# Reviewing a minibinder interface on a Coniochaeta peptidase A4 protein

The binder covers a surface formed by the target's largely hydrophobic N-terminal helix, a proline-rich loop and several neighbouring loops. The target is a peptidase A4 family domain-containing protein from Coniochaeta sp. 2T2.1, and the binder has 72 residues and three helices. All structures and binding changes here are computed, not measured.

Target sequence: MKFTAILSAAILATTALAVPHPTVRKSSHHRRTLGARNEQSDDWAGGVTQAGEGETFNNVAGTFKIPDVGDDEDAAGAVTIWVGVDGWSNQDPVVQAGVDIVRDDDGDVTYKAWTEWTPDPPSYIGEGDFAFTAGDTIKVEVHVEPGSTSGQAIFTNGDESYTADFSGSAGARGHEVEWIVERIRGVEDTPDTGNLLDFGTIDITDTSVAPVIAVDMKNAQGGLGATTALDGNKVTVTWQSG

Starting binder: RLSMNPAERQREEIDEFFGANPELGELKEAVLKYLEALRTLDTESPEYQEISQELKEVIHKNYPALREAAER

Predicted starting complex, target first:
Amino acid sequence: MKFTAILSAAILATTALAVPHPTVRKSSHHRRTLGARNEQSDDWAGGVTQAGEGETFNNVAGTFKIPDVGDDEDAAGAVTIWVGVDGWSNQDPVVQAGVDIVRDDDGDVTYKAWTEWTPDPPSYIGEGDFAFTAGDTIKVEVHVEPGSTSGQAIFTNGDESYTADFSGSAGARGHEVEWIVERIRGVEDTPDTGNLLDFGTIDITDTSVAPVIAVDMKNAQGGLGATTALDGNKVTVTWQSG
Amino acid sequence: RLSMNPAERQREEIDEFFGANPELGELKEAVLKYLEALRTLDTESPEYQEISQELKEVIHKNYPALREAAER
């Protein structure tokens, strides 16, 4: 299916629409090999846990420090960091919440929290409702019952907290949860190349359940743009120069 | 050979998808309006938020047809 990818490519150029890698499922995919090798995705790095037979998830949470991506003369780009329910094994919905970090052509860096129920576009949370910047440690939660078309995201920065209600067209399934660092593709005011900001290393800690599947992000040169290590209730995602 | 920039590629993909699914014409119009809003408006502005909400409503209205088209 291409609509979510089309909408994601258009919307992710300005926002964090997390669509699980439908392009990774094409005929060029290699079989997944058990053992030391991570799964690979065009746009995702992070951890995934799927529900066992007859089980479902109704929440996901993770805590991370907002990376400092600098504001120097390096190329414009973006990165998004989020937690979600569903979307690894299906196109929609992905019930997700997180933050965007965008450096524009002038070198200015902006930070925006958001919720998204794919394939709907994201809903942005204004600074007056939830403020954060580089160096802050935030917690993001998504709460949704299987079958529901509505749920809540909760953003916490120290002693400040904001709850966002959100909804969509398709009912949540509760089949997996994930903790993702994602490449946002370019927008008119940022590079058209989908440049992944050098975020260094992001630790997503205190994960609501232990991640099981590690996912690395590919780059255009046949290497990796970001790599993932799992350790108990922690996902570590590391930016890689190509 | 000429390289197509992401905005031109994006528009070509939109035209291809909706050309193959003409019953989704209302959705195509809402998507194009939303993309223009992304290029021209502040995402915190009331104007952007109204257009984003309109797209959500059109997606909801067309979701059965959209899901069926996606499964083809």

Each design is compared with the parent, the best binder up to that point. Edited residues always belong to the binder, and the partners they touch belong to the target.

## The target's N-terminal helix and adjoining loops

The first design combines Gln10Leu and Arg39His. Gln10 hydrogen-bonds to the backbone of target Ala9 and rests against Ala10, while Arg39 has no stable partner. The pair greatly hurts predicted binding, and the binder cannot be placed reliably. Leucine's inability to make that hydrogen bond may contribute.

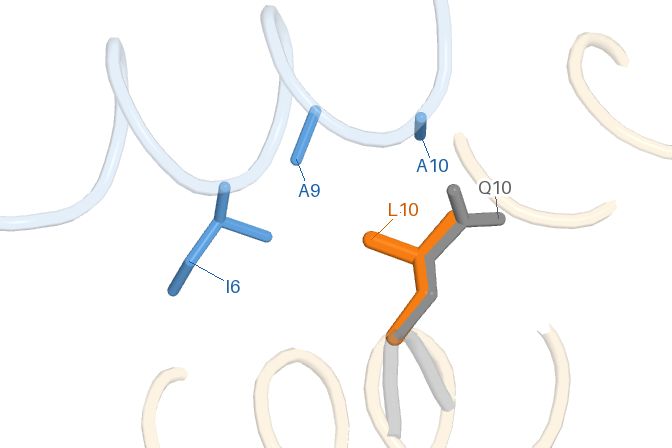
Gln10Leu overlaid on the parent's pose near target Ile6, Ala9 and Ala10, with the old side chain gray, the new one orange and target residues blue. Only one of the repeated predictions is pictured each time, with dashes for its possible hydrogen bonds; the text follows the consensus of the predictions, so the two can differ.

Next come Leu38Val, Thr43Gln and Leu55Lys. The leucines touch target Ile11 and Pro121, respectively, and Thr43 hydrogen-bonds to Lys112 while lying against Tyr124. Modelled binding moves sharply downward, with no dependable pose. Placing a charge against nonpolar Pro121 is one plausible cost.

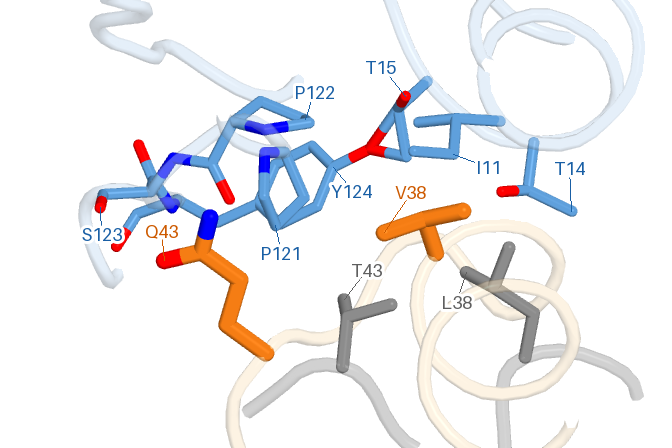
Leu38Val and Thr43Gln overlaid on the parent's pose near target Ile11, Pro121 and Tyr124.

Glu13Arg and Tyr34Leu replace a glutamate that grazes target Ile6 and a ring lying against Ile11 and Pro121. The predicted effect is strongly negative, leaving the placement uncertain. Leucine may be too short to bridge helix and loop as tyrosine does.

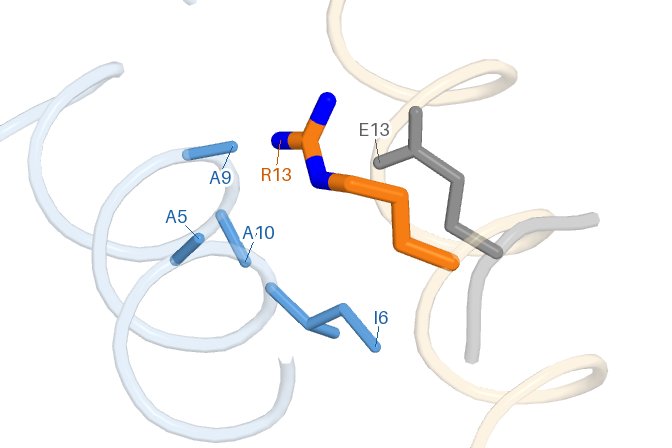
Glu13Arg overlaid on the parent's pose near target Ile6, Ala9 and Ala10.

In the design with Leu35Gln, Arg39Lys and Arg67Tyr, only Leu35 starts with a steady partner, target Ala10. These edits badly hurt computed binding, and no clear pose emerges. Glutamine may suit alanine's methyl group poorly, though its effect is not isolated.

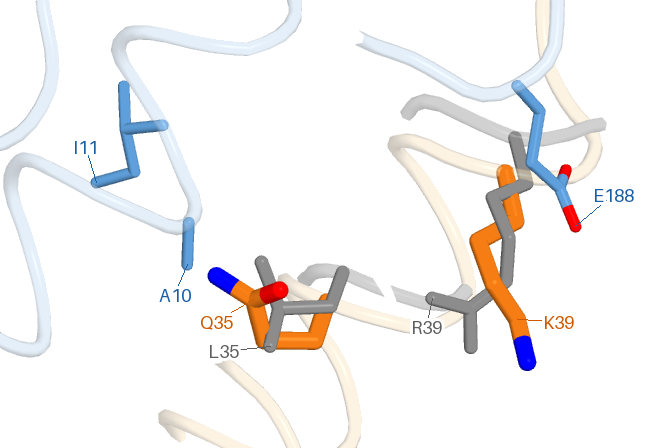
Arg39Lys and Leu35Gln overlaid on the parent's pose near target Ala10, Ile11 and Glu188.

Glu13Leu accompanies Tyr63Asp and Leu66Arg. Glu13 skims target Ile6, Tyr63 covers Pro119, Ser169 and Ala170, and Leu66 meets Phe3. Per the model, binding falls steeply and the pose becomes unreliable. Charged side chains probably substitute poorly on this mostly nonpolar patch.

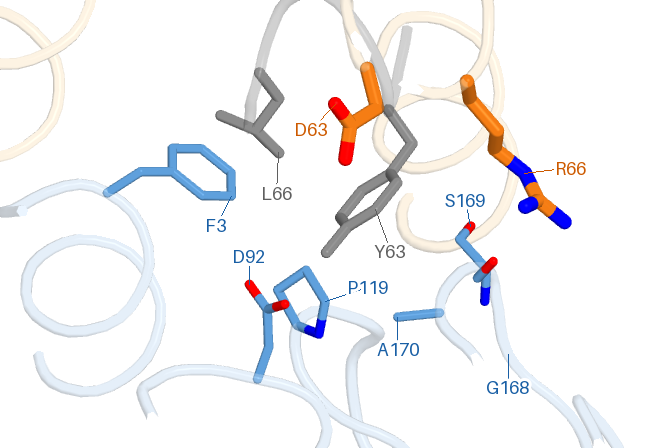
Tyr63Asp and Leu66Arg overlaid on the parent's pose near target Phe3, Pro119, Ser169 and Ala170.

## Around target Phe3 and Pro119

Phe17Ile and Leu55Val alter residues touching target Phe3 and Ile6, and Pro121, respectively. The effect on predicted binding is very negative, with no trustworthy placement. Both replacements stay hydrophobic, but they are smaller and beta-branched, which may cost reach and helix stability.

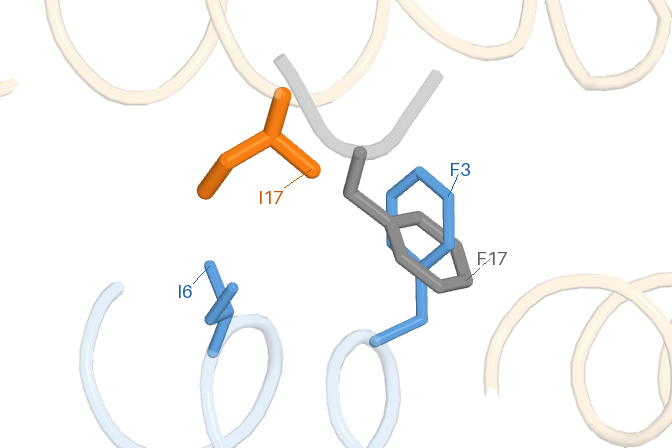
Phe17Ile beside target Phe3 and Ile6.

Asn5His is paired with Ile59Leu. Asn5 brushes target Asp192, and Ile59 sits against Pro119. The pair greatly hurts modelled binding and leaves the pose unresolved. Isoleucine's exact shape may matter, but the contacts do not explain so large a loss.

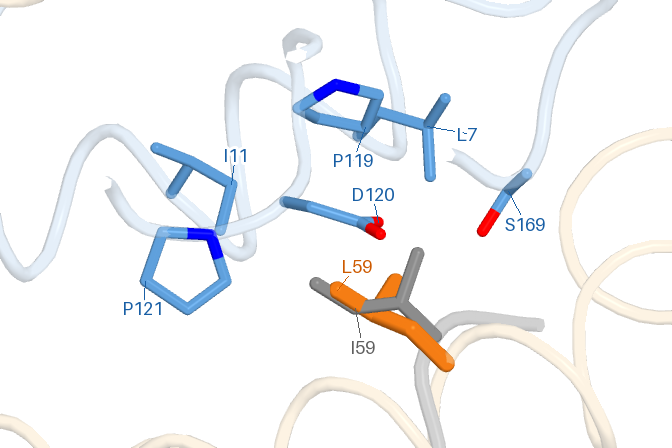
Ile59Leu near target Leu7, Pro119 and Pro121.

Gly19Ala, Arg39Lys and Ile59Phe change two residues without steady partners and, again, the isoleucine against target Pro119. Computed binding moves far downward, without a reliable pose. Together with the leucine variant, this hints that position 59 needs a particular shape as well as hydrophobicity.

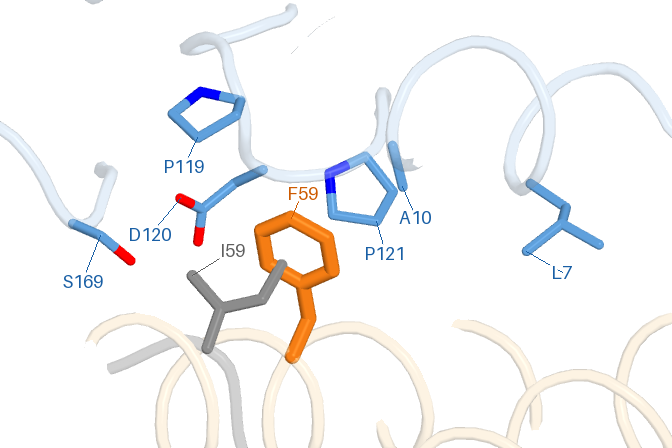
Ile59Phe near target Leu7, Pro119 and Pro121.

Phe17Leu and Tyr63Arg remove the rings over target Phe3 and Ile6 and over Pro119, Ser169 and Ala170. The predicted effect is heavily negative, and the binder finds no settled position. Neither replacement offers a broad aromatic face, a possible reason.

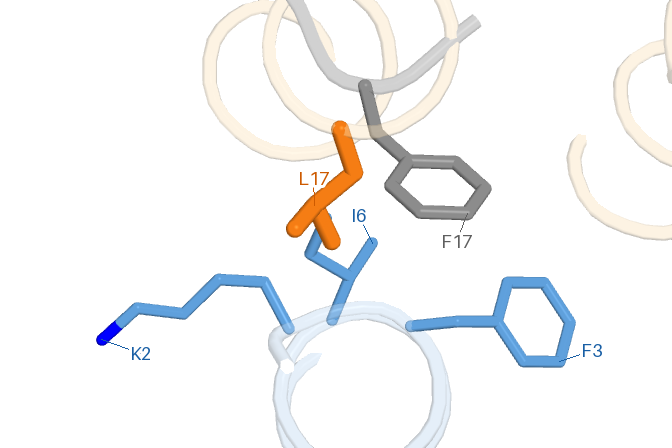
Phe17Leu overlaid on the parent's pose near target Phe3 and Ile6.

Leu27Ile and Glu44Gln follow. Leu27 touches target Phe3, while Glu44 only grazes Gly126 and Glu127. These conservative edits severely hurt predicted binding, and the placement is doubtful. Altered branching beside Phe3 could matter, but the contacts give no clear explanation.

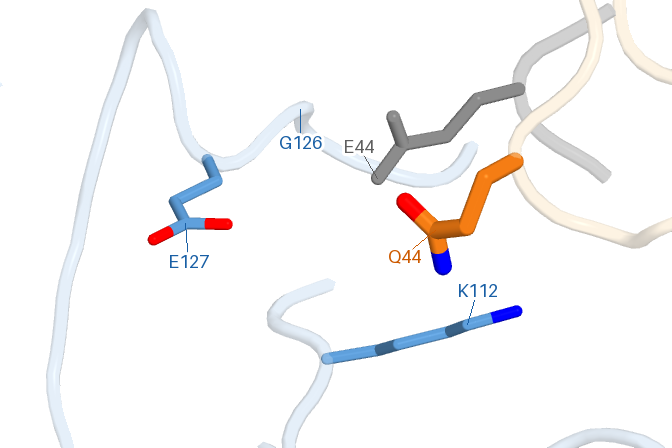
Glu44Gln overlaid on the parent's pose near target Lys112, Gly126 and Glu127.

## The rim of the interface

Asn5Gln, Ala7Tyr and Arg39Lys change residues whose only contact is Asn5's light touch on target Asp192. Modelled binding moves upward, and this design becomes the parent. Gln5 and Tyr7 have no steady partners, while Lys39 just reaches target Glu188. The pose shifts, separating binder Gln10 from target Ala10 and binder Leu27 from target Phe3. Lysine suits an acidic neighbour, but Arg39Lys also appears in designs that fare much worse, and these contacts do not explain the gain.

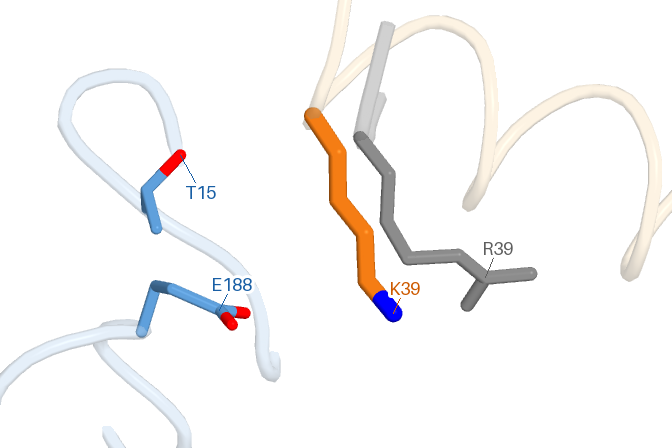
Arg39Lys near target Thr15 and Glu188.

On this parent come Arg1Tyr, Arg9Asn and Thr43Leu. Arg1 has no stable partner, Arg9 skims target Asp192, and Thr43 rests on Tyr124. The computed effect is strongly negative, with no dependable pose. Losing positive charge near an acidic loop, or threonine's compact shape, may contribute.

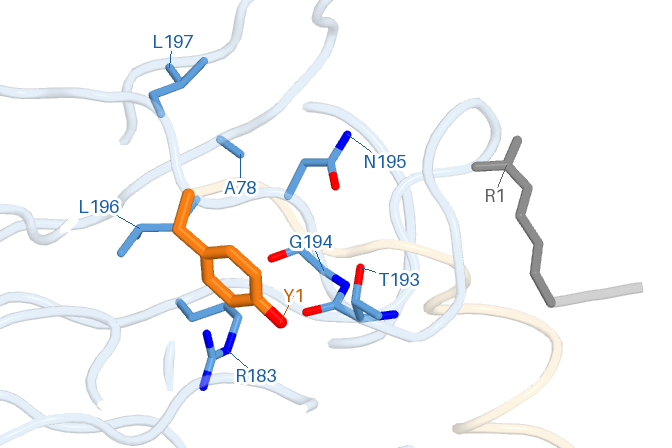
Arg1Tyr overlaid on the parent's pose near target Arg183, Thr193 and Leu196.

## The binder's third helix and its neighbours

Leu35Glu, Lys56Asn and Ala69Trp are tried together. Leu35 and Ala69 have no steady partners in this parent, whereas Lys56 lies against target Asp120 and hydrogen-bonds to Ser167, including its backbone. The edits greatly hurt predicted binding, leaving no clear placement. Asparagine lacks lysine's reach and charge, both likely useful here.

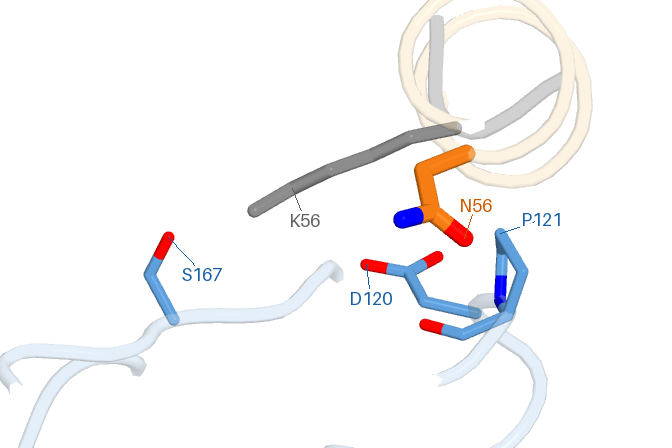
Lys56Asn overlaid on the parent's pose near target Asp120, Pro121 and Ser167.

The next design carries Phe17Pro, Leu55Asn and Ala69Asp. Phe17 now only brushes target Ile6, Leu55 touches Pro121, and Ala69 has no regular contact. Per the model, binding drops steeply and the pose is uncertain. Proline probably disrupts the binder's first helix, and asparagine offers Pro121 little nonpolar surface.

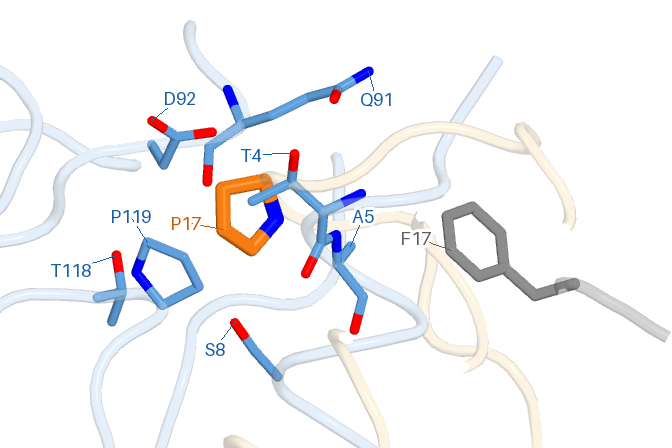
Phe17Pro overlaid on the parent's pose near target Thr4, Ala5 and Ser8.

Leu55Met and Ala70Gln change the leucine against target Pro121 and an alanine without a steady partner. The predicted effect is very negative, again without a reliable pose. Every design replacing Leu55 fares poorly, suggesting a preference for leucine's shape, though other edits are always present.

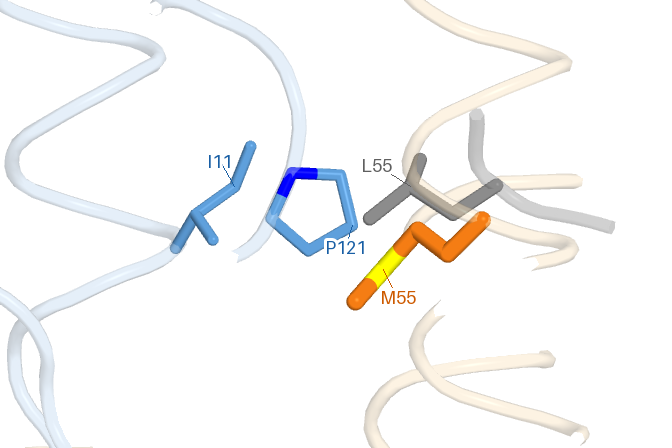
Leu55Met overlaid on the parent's pose near target Ile11 and Pro121.

Glu8Leu and Ala70Met replace two residues with no stable target contact. The pair helps modelled binding, and this design becomes the parent. Leu8 remains without a partner, but Met70 reaches target Phe3 and Asp92. The pose shifts, bringing binder Glu13, Ile14 and Phe18 against target Met1, Ile6 and Phe3, respectively. Methionine's long, nonpolar side chain plausibly helps enclose Phe3, although Leu8 may share the credit.

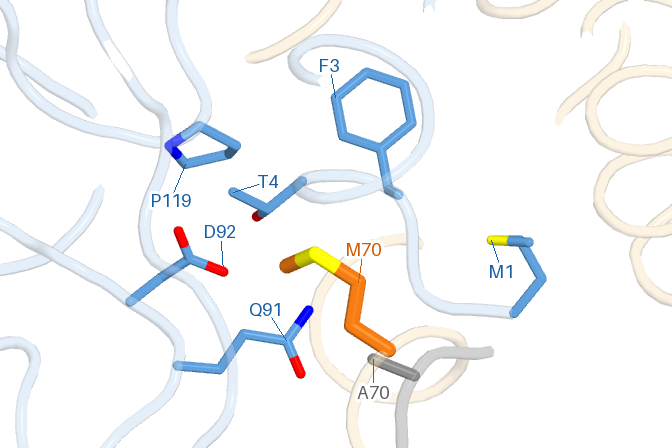
Ala70Met near target Met1, Phe3 and Asp92.

Phe17His and Lys56Gln alter the ring against target Phe3 and Ile6 and the lysine against Asp120. Computed binding moves far downward, so the parent stays. The binder adopts a different pose, in which His17 has no steady partner and Gln56 touches target Asp120 and Pro121. Losing a large nonpolar ring and a complementary charge may outweigh that added contact.

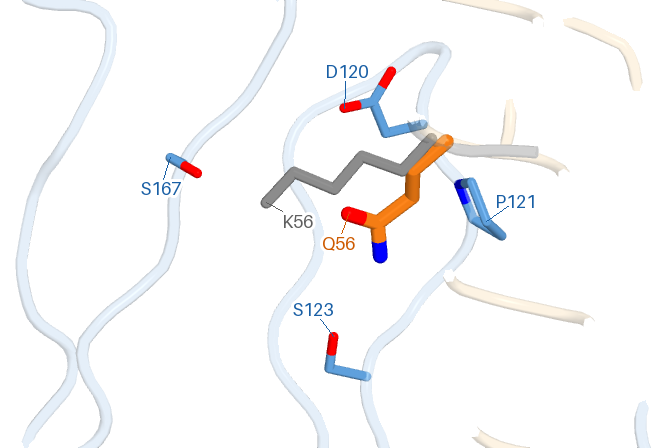
Lys56Gln near target Asp120, Pro121 and Ser167.

## The assembled interface

The best design carries Asn5Gln, Ala7Tyr, Glu8Leu, Arg39Lys and Ala70Met. It is predicted to bind far better than the starting binder, with a confidently modelled interface.

Final binder: RLSMQPYLRQREEIDEFFGANPELGELKEAVLKYLEALKTLDTESPEYQEISQELKEVIHKNYPALREAMER

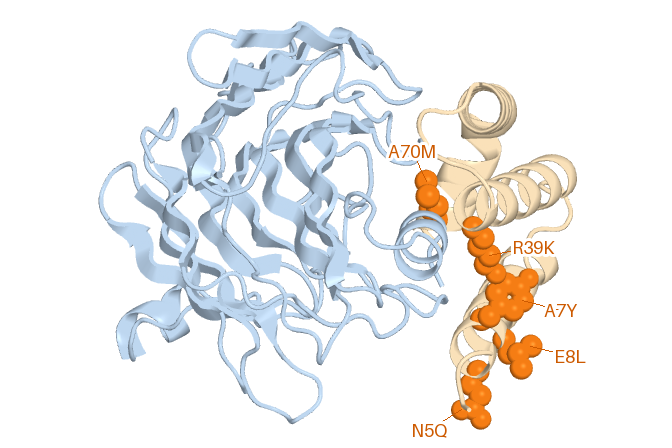
The final complex, with the target pale blue, the binder pale orange and side chains that differ from the start as orange spheres.

## What the target asks of a binder

The predictions favor a hydrophobic enclosure around target Phe3, supplied by binder Phe17, Phe18, Leu27, Val31, Ile59, Leu66 and Met70. Further along the target helix, binder Ile14 covers Ile6, and the amide of binder Gln10 hydrogen-bonds to the backbone of Ala10.

The proline-rich loop appears to want closely fitted nonpolar surfaces: binder Ile59 and Tyr63 on target Pro119, Tyr34 and Leu55 on Pro121, and Tyr48 on Tyr124. Around these, the favored design keeps positively charged binder Lys56 beside target Asp120, with hydrogen bonds from binder Thr43 to target Lys112 and binder His60 to target Ser169. Binder Arg9 lies near target Arg185, a possible repulsion left unresolved.

Because edits come in groups, individual preferences remain inferences. Still, the predictions favor exploring positions with little or no target contact, where both gains arise. They argue against removing the interface's aromatic rings, putting charges on its nonpolar patches, or assuming that similar hydrophobic side chains are interchangeable.